# Substitutions in an antibody Fv against a galectin

The Fv covers a β-sheet surface of its target, a mammalian galectin, along with neighbouring loops. Hydrophobic side chains on this surface lie beside positively charged arginines.

Target sequence: MSSTVPHKTSLPDGLRTGTVMRIRGIVPDKASRFHVNLLCSEDQGADAALHFNPRLDTSEVVFNSMEQGKWGAEERGAGVPFQRGQPFEVLLITAEDGFKAVVGDTPYHNFRHRMPLTRVRALEVSGDVLLDSVRIF

Starting Fv: VH: QITLKESGPTLVKPTQTLTLTCTVSGFSLTDYAVNWIRQPPGKALEWLGVILSDGIKEYNAAFMSRLTITKDNSKNQVVLTMNNMDPVDTATYYCAREGDSISENYLDYWGQGTLVTVSS VL: DIQMTQSPSSLSASVGDRVTITCKASQDVYNKVAWYQQKPGKAPKLLIYDASSRATGVPDRFSGSGYGTDFTFTISSLQPEDIATYFCQQLLWLNATFGQGTKLEIK

Co-folded model of the target and the binder:
Amino acid sequence: MSSTVPHKTSLPDGLRTGTVMRIRGIVPDKASRFHVNLLCSEDQGADAALHFNPRLDTSEVVFNSMEQGKWGAEERGAGVPFQRGQPFEVLLITAEDGFKAVVGDTPYHNFRHRMPLTRVRALEVSGDVLLDSVRIF
Amino acid sequence: QITLKESGPTLVKPTQTLTLTCTVSGFSLTDYAVNWIRQPPGKALEWLGVILSDGIKEYNAAFMSRLTITKDNSKNQVVLTMNNMDPVDTATYYCAREGDSISENYLDYWGQGTLVTVSS
Amino acid sequence: DIQMTQSPSSLSASVGDRVTITCKASQDVYNKVAWYQQKPGKAPKLLIYDASSRATGVPDRFSGSGYGTDFTFTISSLQPEDIATYFCQQLLWLNATFGQGTKLEIK
């Protein structure tokens, strides 16, 4: 099964410690970049508790937040665990101190919380990605 | 009152296809995921797969080549089909519901189980 | 595949005893561990989820703790009706793996 991007899943009660978001898909052969956002509303230009952005074109994976229309400090994971033409599985695990990103079965990056989890209202996947599934549990 | 009940054959010959039906009551299949789990006699539980409320399916990799899970929301039925049965597939088969909260994906209600014996 | 290794595989205890069962995950599962009770001939019953939360209607004598790879399930004062096999389960990684179970008997 596959889903069309942009994809949005509503999170009307926000996130709690222990919530896991699993994203499965395929990076297209000519992908530039894609992202997963944890947004504070479904409206255009919403604040983001997390912006998770694999960039195949520049060979980096960027993590950030957005508050009041301004990007925060960028963080970058070590290495690029995504490859054009290949499937991937990402877990975004909501831990007490931050979001733990796991790619495949390998811990990748911890993004410390910058805002309350209760502000999150949606998960969005967009960009150059063939999305197979999103499951929140 | 929430219930799940497994039904289907109790004896299957090797190479045959097993079909089990889980009939649910007290909740809607459009709101809840249903899992299939089996337990060989005296052994650990094995997760087989899940069908989600929106119809997305996930299977244990060890079984995915011969396993299909489907449902009919209007009949309150979830169906497990497992091809090419072998004596090692002898087990009690359970269906079980997940909780409805984002963070409560554990199996909160189980059927009573049905023993399926695979022998010549 | 992630492995969930329970210890002990069986144990015998007296009414009133404190009983402890452990479960070790082969990889970090954070707090995504459940504990189930299965009486002979019956389906499993959920007791603990998210490592330490009691399911609705579960008596206070049942508790869980742990984070990461090491998890503990405790019955603070064993009752006669607690004769069962107890299973841990992880649900963070694909193929929601169960432990092999711990058979609990009353002396």
């Amino acid at each position: 099964m596959s889903s069309t991007v942009p994809h949005k899943t509503s999170l009307p009660d926000g996130l709690r410690t222990g919530t896991v978001m699993r994203i499965r898909g395929i990076v297209p052969d000519k992908a530039s970049r894609f992202h997963v956002n944890l947004l504070c509303s479904e409206d255009q230009g919403a604040d983001a508790a997390l912006h998770f952005n694999p960039r195949l074109d520049t060979s980096e994976v960027v993590f950030n937040s957005m508050e009041q229309g301004k990007w925060g400090a960028e963080e970058r994971g070590a290495g690029v665990p995504f490859q054009r033409g290949q499937p991937f599985e990402v877990l975004l695990i909501t831990a007490e101190d931050g979001f733990k990103a796991v790619v495949g079965d390998t811990p990748y990056h911890n993004f410390r919380h910058r805002m309350p989890l209760t502000r999150v209202r949606a998960l969005e996947v967009s960009g150059d990605v063939l999305l197979d599934s999103v499951r929140i549990f | 009152q929430i219930t799940l009940k497994e039904s289907g054959p109790t004896l299957v010959k090797p190479t045959q296809t097993l079909t089990l039906t889980c009939t649910v009551s007290g909740f809607s299949l459009t709101d809840y995921a249903v899992n299939w789990i089996r337990q060989p006699p005296g052994k650990a539980l094995e997760w087989l797969g899940v069908i989600l409320s929106d119809g997305i399916k996930e299977y244990n990799a060890a079984f995915m080549s011969r396993l299909t899970i489907t449902k009919d929301n209007s009949k309150n039925q979830v169906v497990l089909t497992m091809n090419n049965m072998d004596p090692v597939d002898t087990a009690t088969y359970y269906c079980a519901r997940e909780g409805d909260s984002i963070s409560e994906n554990y199996l909160d209600y189980w059927g009573q189980g049905t023993l399926v014996t695979v022998s010549s | 595949d992630i492995q969930m290794t329970q210890s002990p595989s069986s144990l015998s205890a007296s009414v009133g005893d404190r009983v402890t069962i452990t479960c070790k995950a082969s990889q970090d599962v954070y707090n995504k561990v459940a504990w189930y009770q299965q009486k002979p001939g019956k389906a499993p019953k959920l007791l603990i989820y998210d490592a330490s939360s009691r399911a609705t209607g579960v008596p206070d004598r049942f508790s869980g703790s742990g984070y990461g790879t090491d998890f503990t399930f405790t019955i603070s004062s064993l009752q006669p009706e607690d004769i069962a096999t107890y299973f841990c389960q992880q649900l963070l990684w694909l193929n929601a793996t169960f432990g092999q179970g711990t058979k609990l008997e009353i002396k």

Numbering is sequential along each chain and follows no antibody scheme. Every structure here is predicted, and every binding outcome is inferred from those structures rather than measured.

In the starting model, heavy-chain E58 forms salt bridges with target R22 and R135. Heavy-chain E98 also pairs with that R135, and heavy-chain L52 rests against it. Light-chain Y30, K32, L92 and W93 cover a patch that includes target V20, L91 and I93. Each variant is built on the incumbent, the best design so far, and compared with it.

## Light-chain L94K

L94, in CDR-L3, only grazes target R22 and R24. Lysine here is expected to reduce affinity, so the starting design remains the incumbent. The variant cannot be placed reliably on the target, leaving its contacts unknown. Repulsion between the added positive charge and the arginines is a plausible cause.

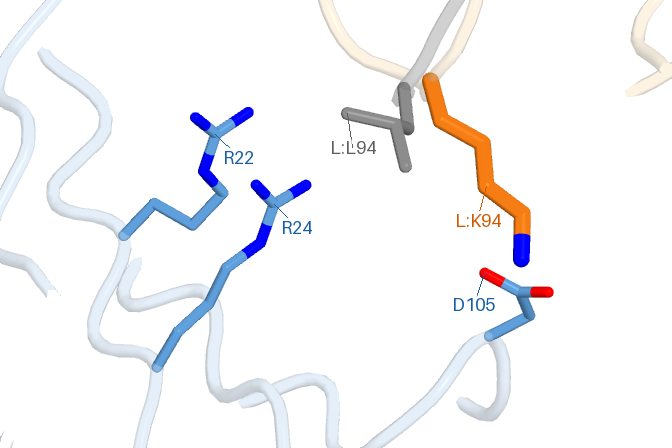
Light-chain L94K is shown near target R22, R24 and D105, with the old side chain gray, the new one orange and target residues blue. The close-ups each come from a single predicted structure, whose polar contacts are dashed; only those that persist from model to model count as bonds in the text.

## Heavy-chain E104A

E104, in CDR-H3, has no consistent contact with the target. Predicted affinity rises with alanine, and this variant becomes the incumbent. A104 only brushes target I136 and F137, but light-chain K32 now lies against target F137 and hydrogen-bonds to its backbone. The benefit may be indirect: removing a larger, charged side chain could let neighbouring residues settle around the target's C-terminus.

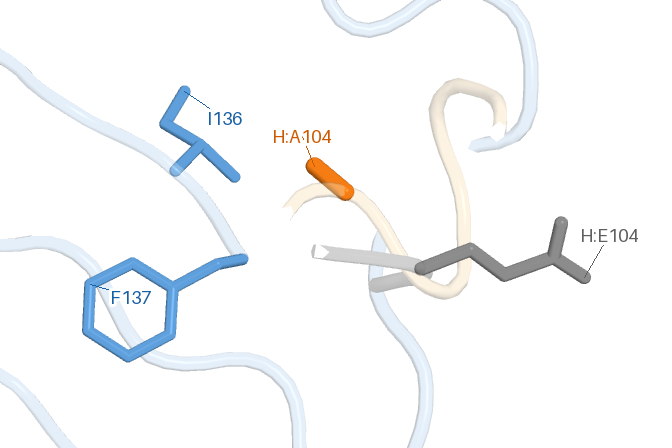
Heavy-chain E104A is shown beside target I136 and F137, with the old binder superimposed on the new pose.

## Heavy-chain E98W

E98, in CDR-H3, forms a salt bridge with target R135. Tryptophan is predicted to be strongly deleterious, and the incumbent stays. No dependable binding arrangement emerges for the variant. The substitution removes a charge partner for the arginine, and the bulky ring may also be hard to accommodate.

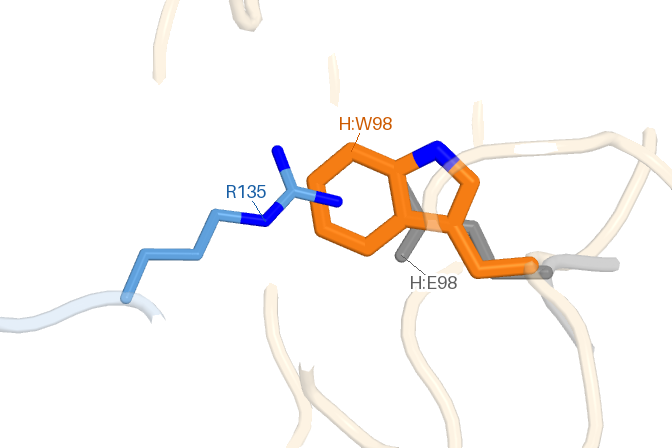
Heavy-chain E98W is shown near target R135, with the variant superimposed on the earlier design's pose.

## Heavy-chain I56T

I56, in CDR-H2, rests against target S133. The threonine variant outperforms the incumbent in silico, so heavy-chain I56T+E104A is carried forward. T56 makes no persistent target contact in this model, and the contacts do not explain the gain. A smaller, more polar side chain may simply suit this spot better.

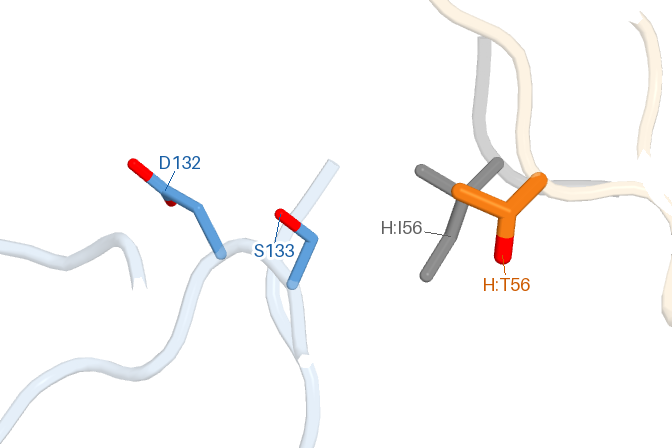
Heavy-chain I56T is shown with target D132 and S133.

## Heavy-chain E98W, repeated

The same tryptophan substitution is now made in the updated incumbent, where E98 still pairs with target R135. Predicted affinity again falls sharply, and glutamate is retained. The variant once more lacks a reliable pose, which suggests that the change in CDR-H2 does not ease the dependence on this salt bridge.

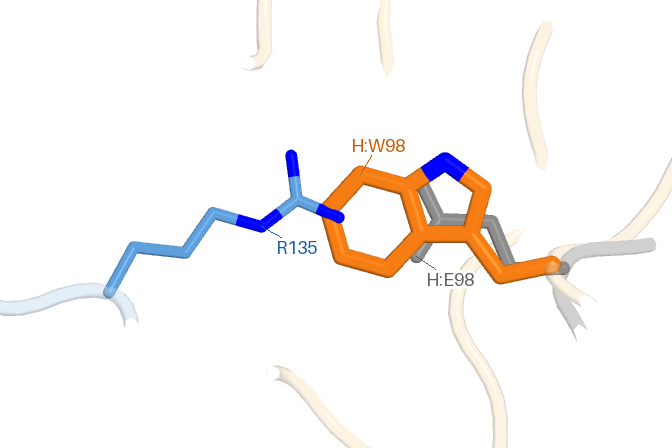
Heavy-chain E98W is overlaid on the earlier design's pose beside target R135.

## Light-chain Y30L

Y30, in CDR-L1, lies against target I93 and K100. Leucine is expected to enhance affinity and joins the incumbent.

L30 keeps the contact with target I93 but not with K100. Elsewhere, heavy-chain E58 gains a hydrogen bond to target S133 and close contact with S133 and R135. Light-chain L92 loses its contact with target I93, and light-chain W93 loses target V102. A compact hydrophobic side chain may allow the whole Fv to seat differently, though it is unclear which of these shifts matters.

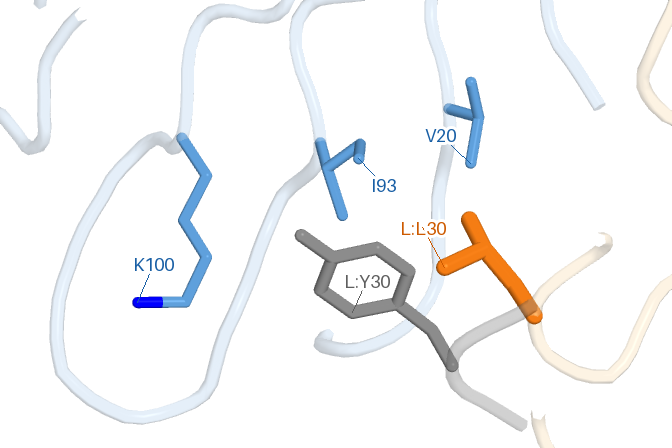
Light-chain Y30L is shown with target V20, I93 and K100.

## Heavy-chain E98D

Aspartate keeps the charge of E98, the salt-bridge partner of target R135, but is one methylene shorter. The variant underperforms in silico by a wide margin and is set aside. D98 still forms the salt bridge in the model, so the presence of that contact cannot account for the difference. Glutamate's longer reach probably allows a better pairing geometry.

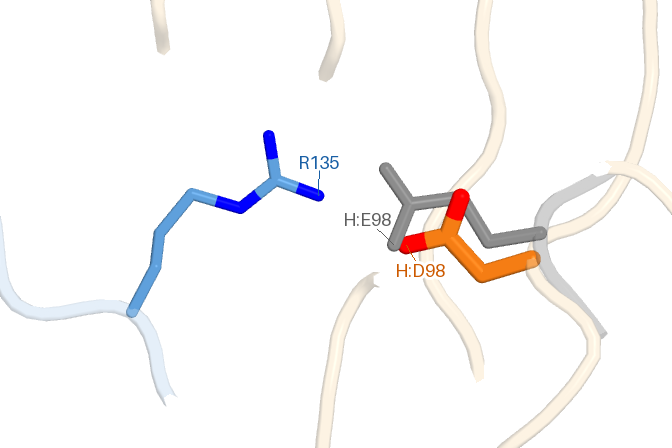
Heavy-chain E98D is shown with target R135.

## Light-chain L94P

In the incumbent, L94 makes only glancing contact with target R22, R24 and E89. Proline is predicted to be deleterious, so leucine stays. P94 actually sits more closely against those same residues, a reminder that added contact need not improve a design. Proline restricts the backbone and lacks an amide hydrogen, which may disturb the shape of CDR-L3.

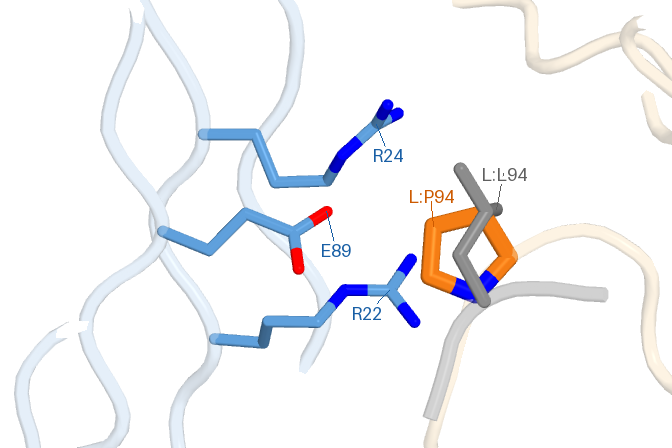
Light-chain L94P is shown with target R22, R24 and E89.

## Heavy-chain T56L

In the current incumbent's model, T56 touches target S133. With leucine in its place, predicted affinity falls, and threonine is kept. L56 contacts target S3 instead, while heavy-chain S103 gains a hydrogen bond to target R16. Threonine has now ranked above both isoleucine and leucine, consistent with a preference for a small polar residue beside target S133.

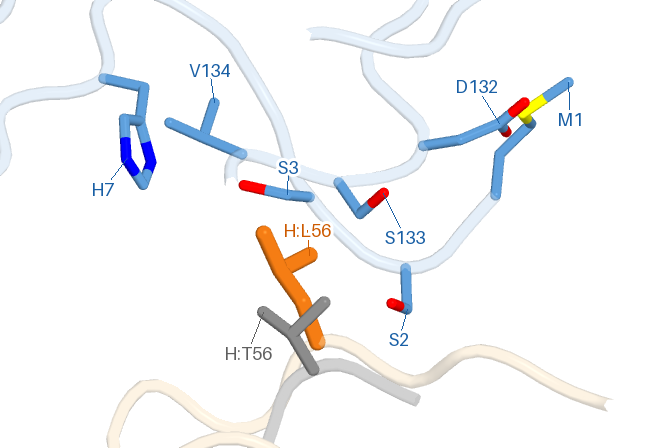
Heavy-chain T56L is shown among target residues including S3, H7, D132 and S133.

## Heavy-chain A104W

A104 lies at the fringe of contact with target R135, I136 and F137. Replacing it with tryptophan is expected to reduce affinity, and the incumbent is unchanged. Despite its size, W104 only skims target R16 and F137. Taken with the glutamate result, this suggests that the position favors a small side chain and offers a large one little to engage.

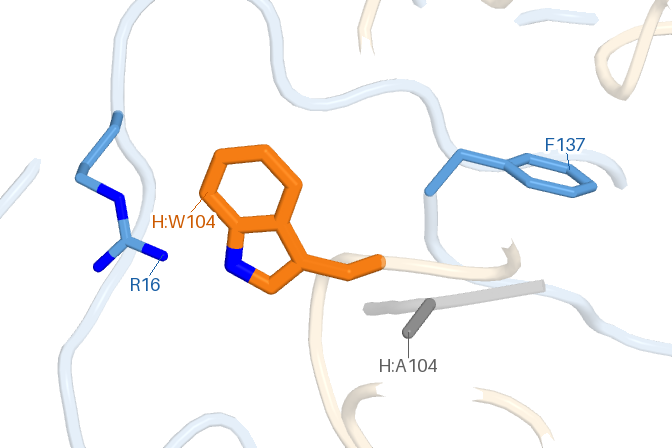
Heavy-chain A104W is shown with target R16 and F137.

## Heavy-chain S103Y

S103, in CDR-H3, sits against target F137. Tyrosine is predicted to be beneficial, and the variant takes over as the incumbent.

Y103 contacts target L11, D13 and I136 and hydrogen-bonds to the backbone of target G14. Heavy-chain I102 also gains contact with target P12, and light-chain L94 with target R22, while light-chain W93 loses contact with target E89. The likely advantage is that tyrosine reaches the loop beside the sheet, offering both a broad ring for packing and a hydroxyl for hydrogen bonding.

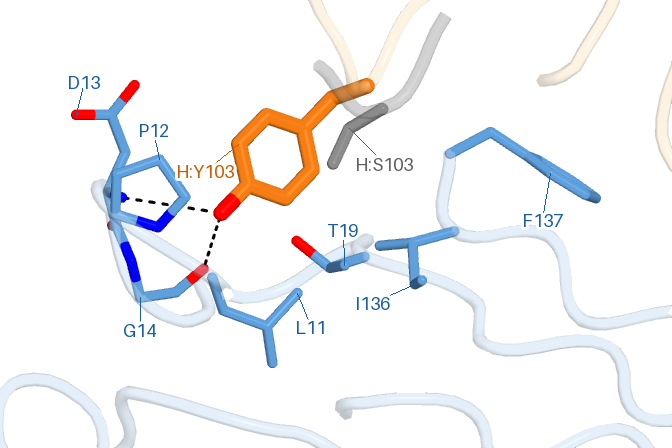
Heavy-chain S103Y is shown with target residues including L11, P12, D13, G14 and I136.

## Heavy-chain G55F

G55, in CDR-H2, makes no lasting contact with the target. Phenylalanine is predicted to be roughly neutral and is not adopted. F55 finds no stable partner either, probably because the position lies outside the interface.

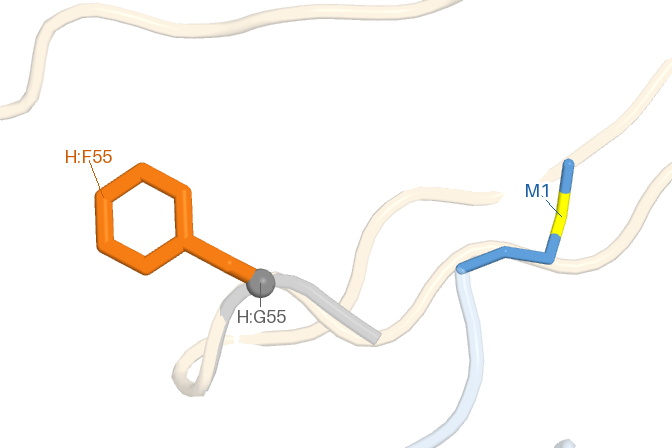
Heavy-chain G55F is shown with target M1.

## Heavy-chain E98Q

Glutamine is close in size to E98 but lacks the charge that pairs with target R135. Predicted affinity falls steeply, and the incumbent stands. The variant yields no trustworthy pose. Alongside the aspartate and tryptophan results, this suggests that the position needs both negative charge and glutamate's length.

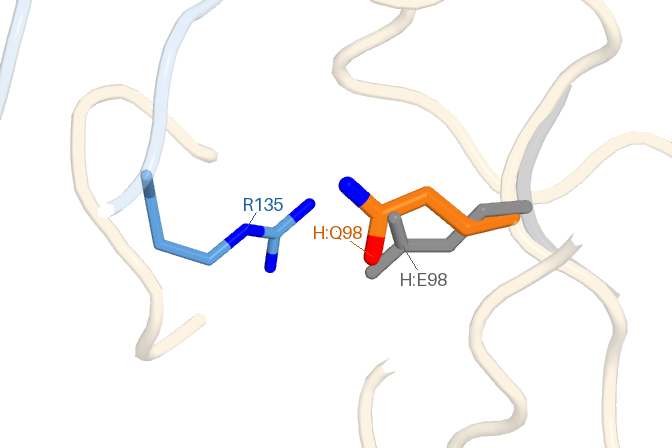
Heavy-chain E98Q is shown near target R135, with the variant superimposed on the earlier design's pose.

## Heavy-chain G55L

Leucine adds a branched hydrophobic side chain at G55, which has no regular partner on the target. The variant performs about as well as the incumbent in silico, and glycine remains. L55 likewise forms no sustained contact, supporting the view that side chains here contribute little to the interface.

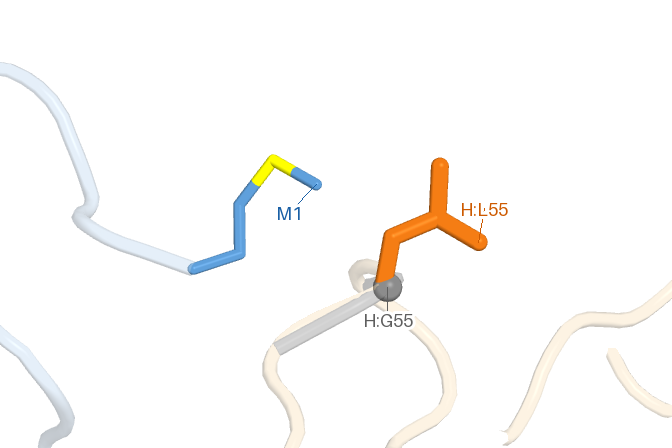
Heavy-chain G55L is shown with target M1.

## The resulting design

The best design overall combines heavy-chain I56T+S103Y+E104A with light-chain Y30L. It far outperforms the starting Fv in silico, and its interface is predicted with confidence.

Final Fv: VH: QITLKESGPTLVKPTQTLTLTCTVSGFSLTDYAVNWIRQPPGKALEWLGVILSDGTKEYNAAFMSRLTITKDNSKNQVVLTMNNMDPVDTATYYCAREGDSIYANYLDYWGQGTLVTVSS VL: DIQMTQSPSSLSASVGDRVTITCKASQDVLNKVAWYQQKPGKAPKLLIYDASSRATGVPDRFSGSGYGTDFTFTISSLQPEDIATYFCQQLLWLNATFGQGTKLEIK

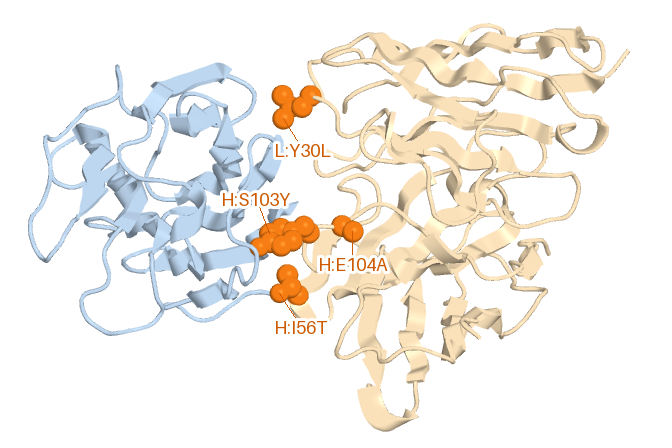
The whole final complex is shown with the target pale blue, the binder pale orange and the side chains that differ from the start as orange spheres.

## What this galectin surface wants

The predictions most strongly favor glutamate at heavy-chain 98, paired with target R135. Heavy-chain E58 supplies another acidic partner, for target R22, and hydrogen-bonds to target S133. Around these charges, the models favor tyrosine at heavy-chain 103 to reach target L11 through G14, and a compact hydrophobic residue at light-chain 30 against target I93. They also prefer a small polar residue at heavy-chain 56 and a small uncharged one at heavy-chain 104.

Light-chain L92 and W93 cover target L91, light-chain K32 hydrogen-bonds to the target backbone at G18 and F137, and heavy-chain L52 and N105 rest on target R135 and F137, respectively. Like heavy-chain E58, these residues are never varied, so their roles are inferred from modelled contacts alone.

The predictions argue against shortening, neutralizing or enlarging heavy-chain E98, against large hydrophobic residues at heavy-chain 56 or 104, and against glutamate at heavy-chain 104. At light-chain 94, beside the target's arginines, they favor leucine over lysine or proline. Hydrophobic bulk at heavy-chain 55 is tolerated but brings no predicted gain.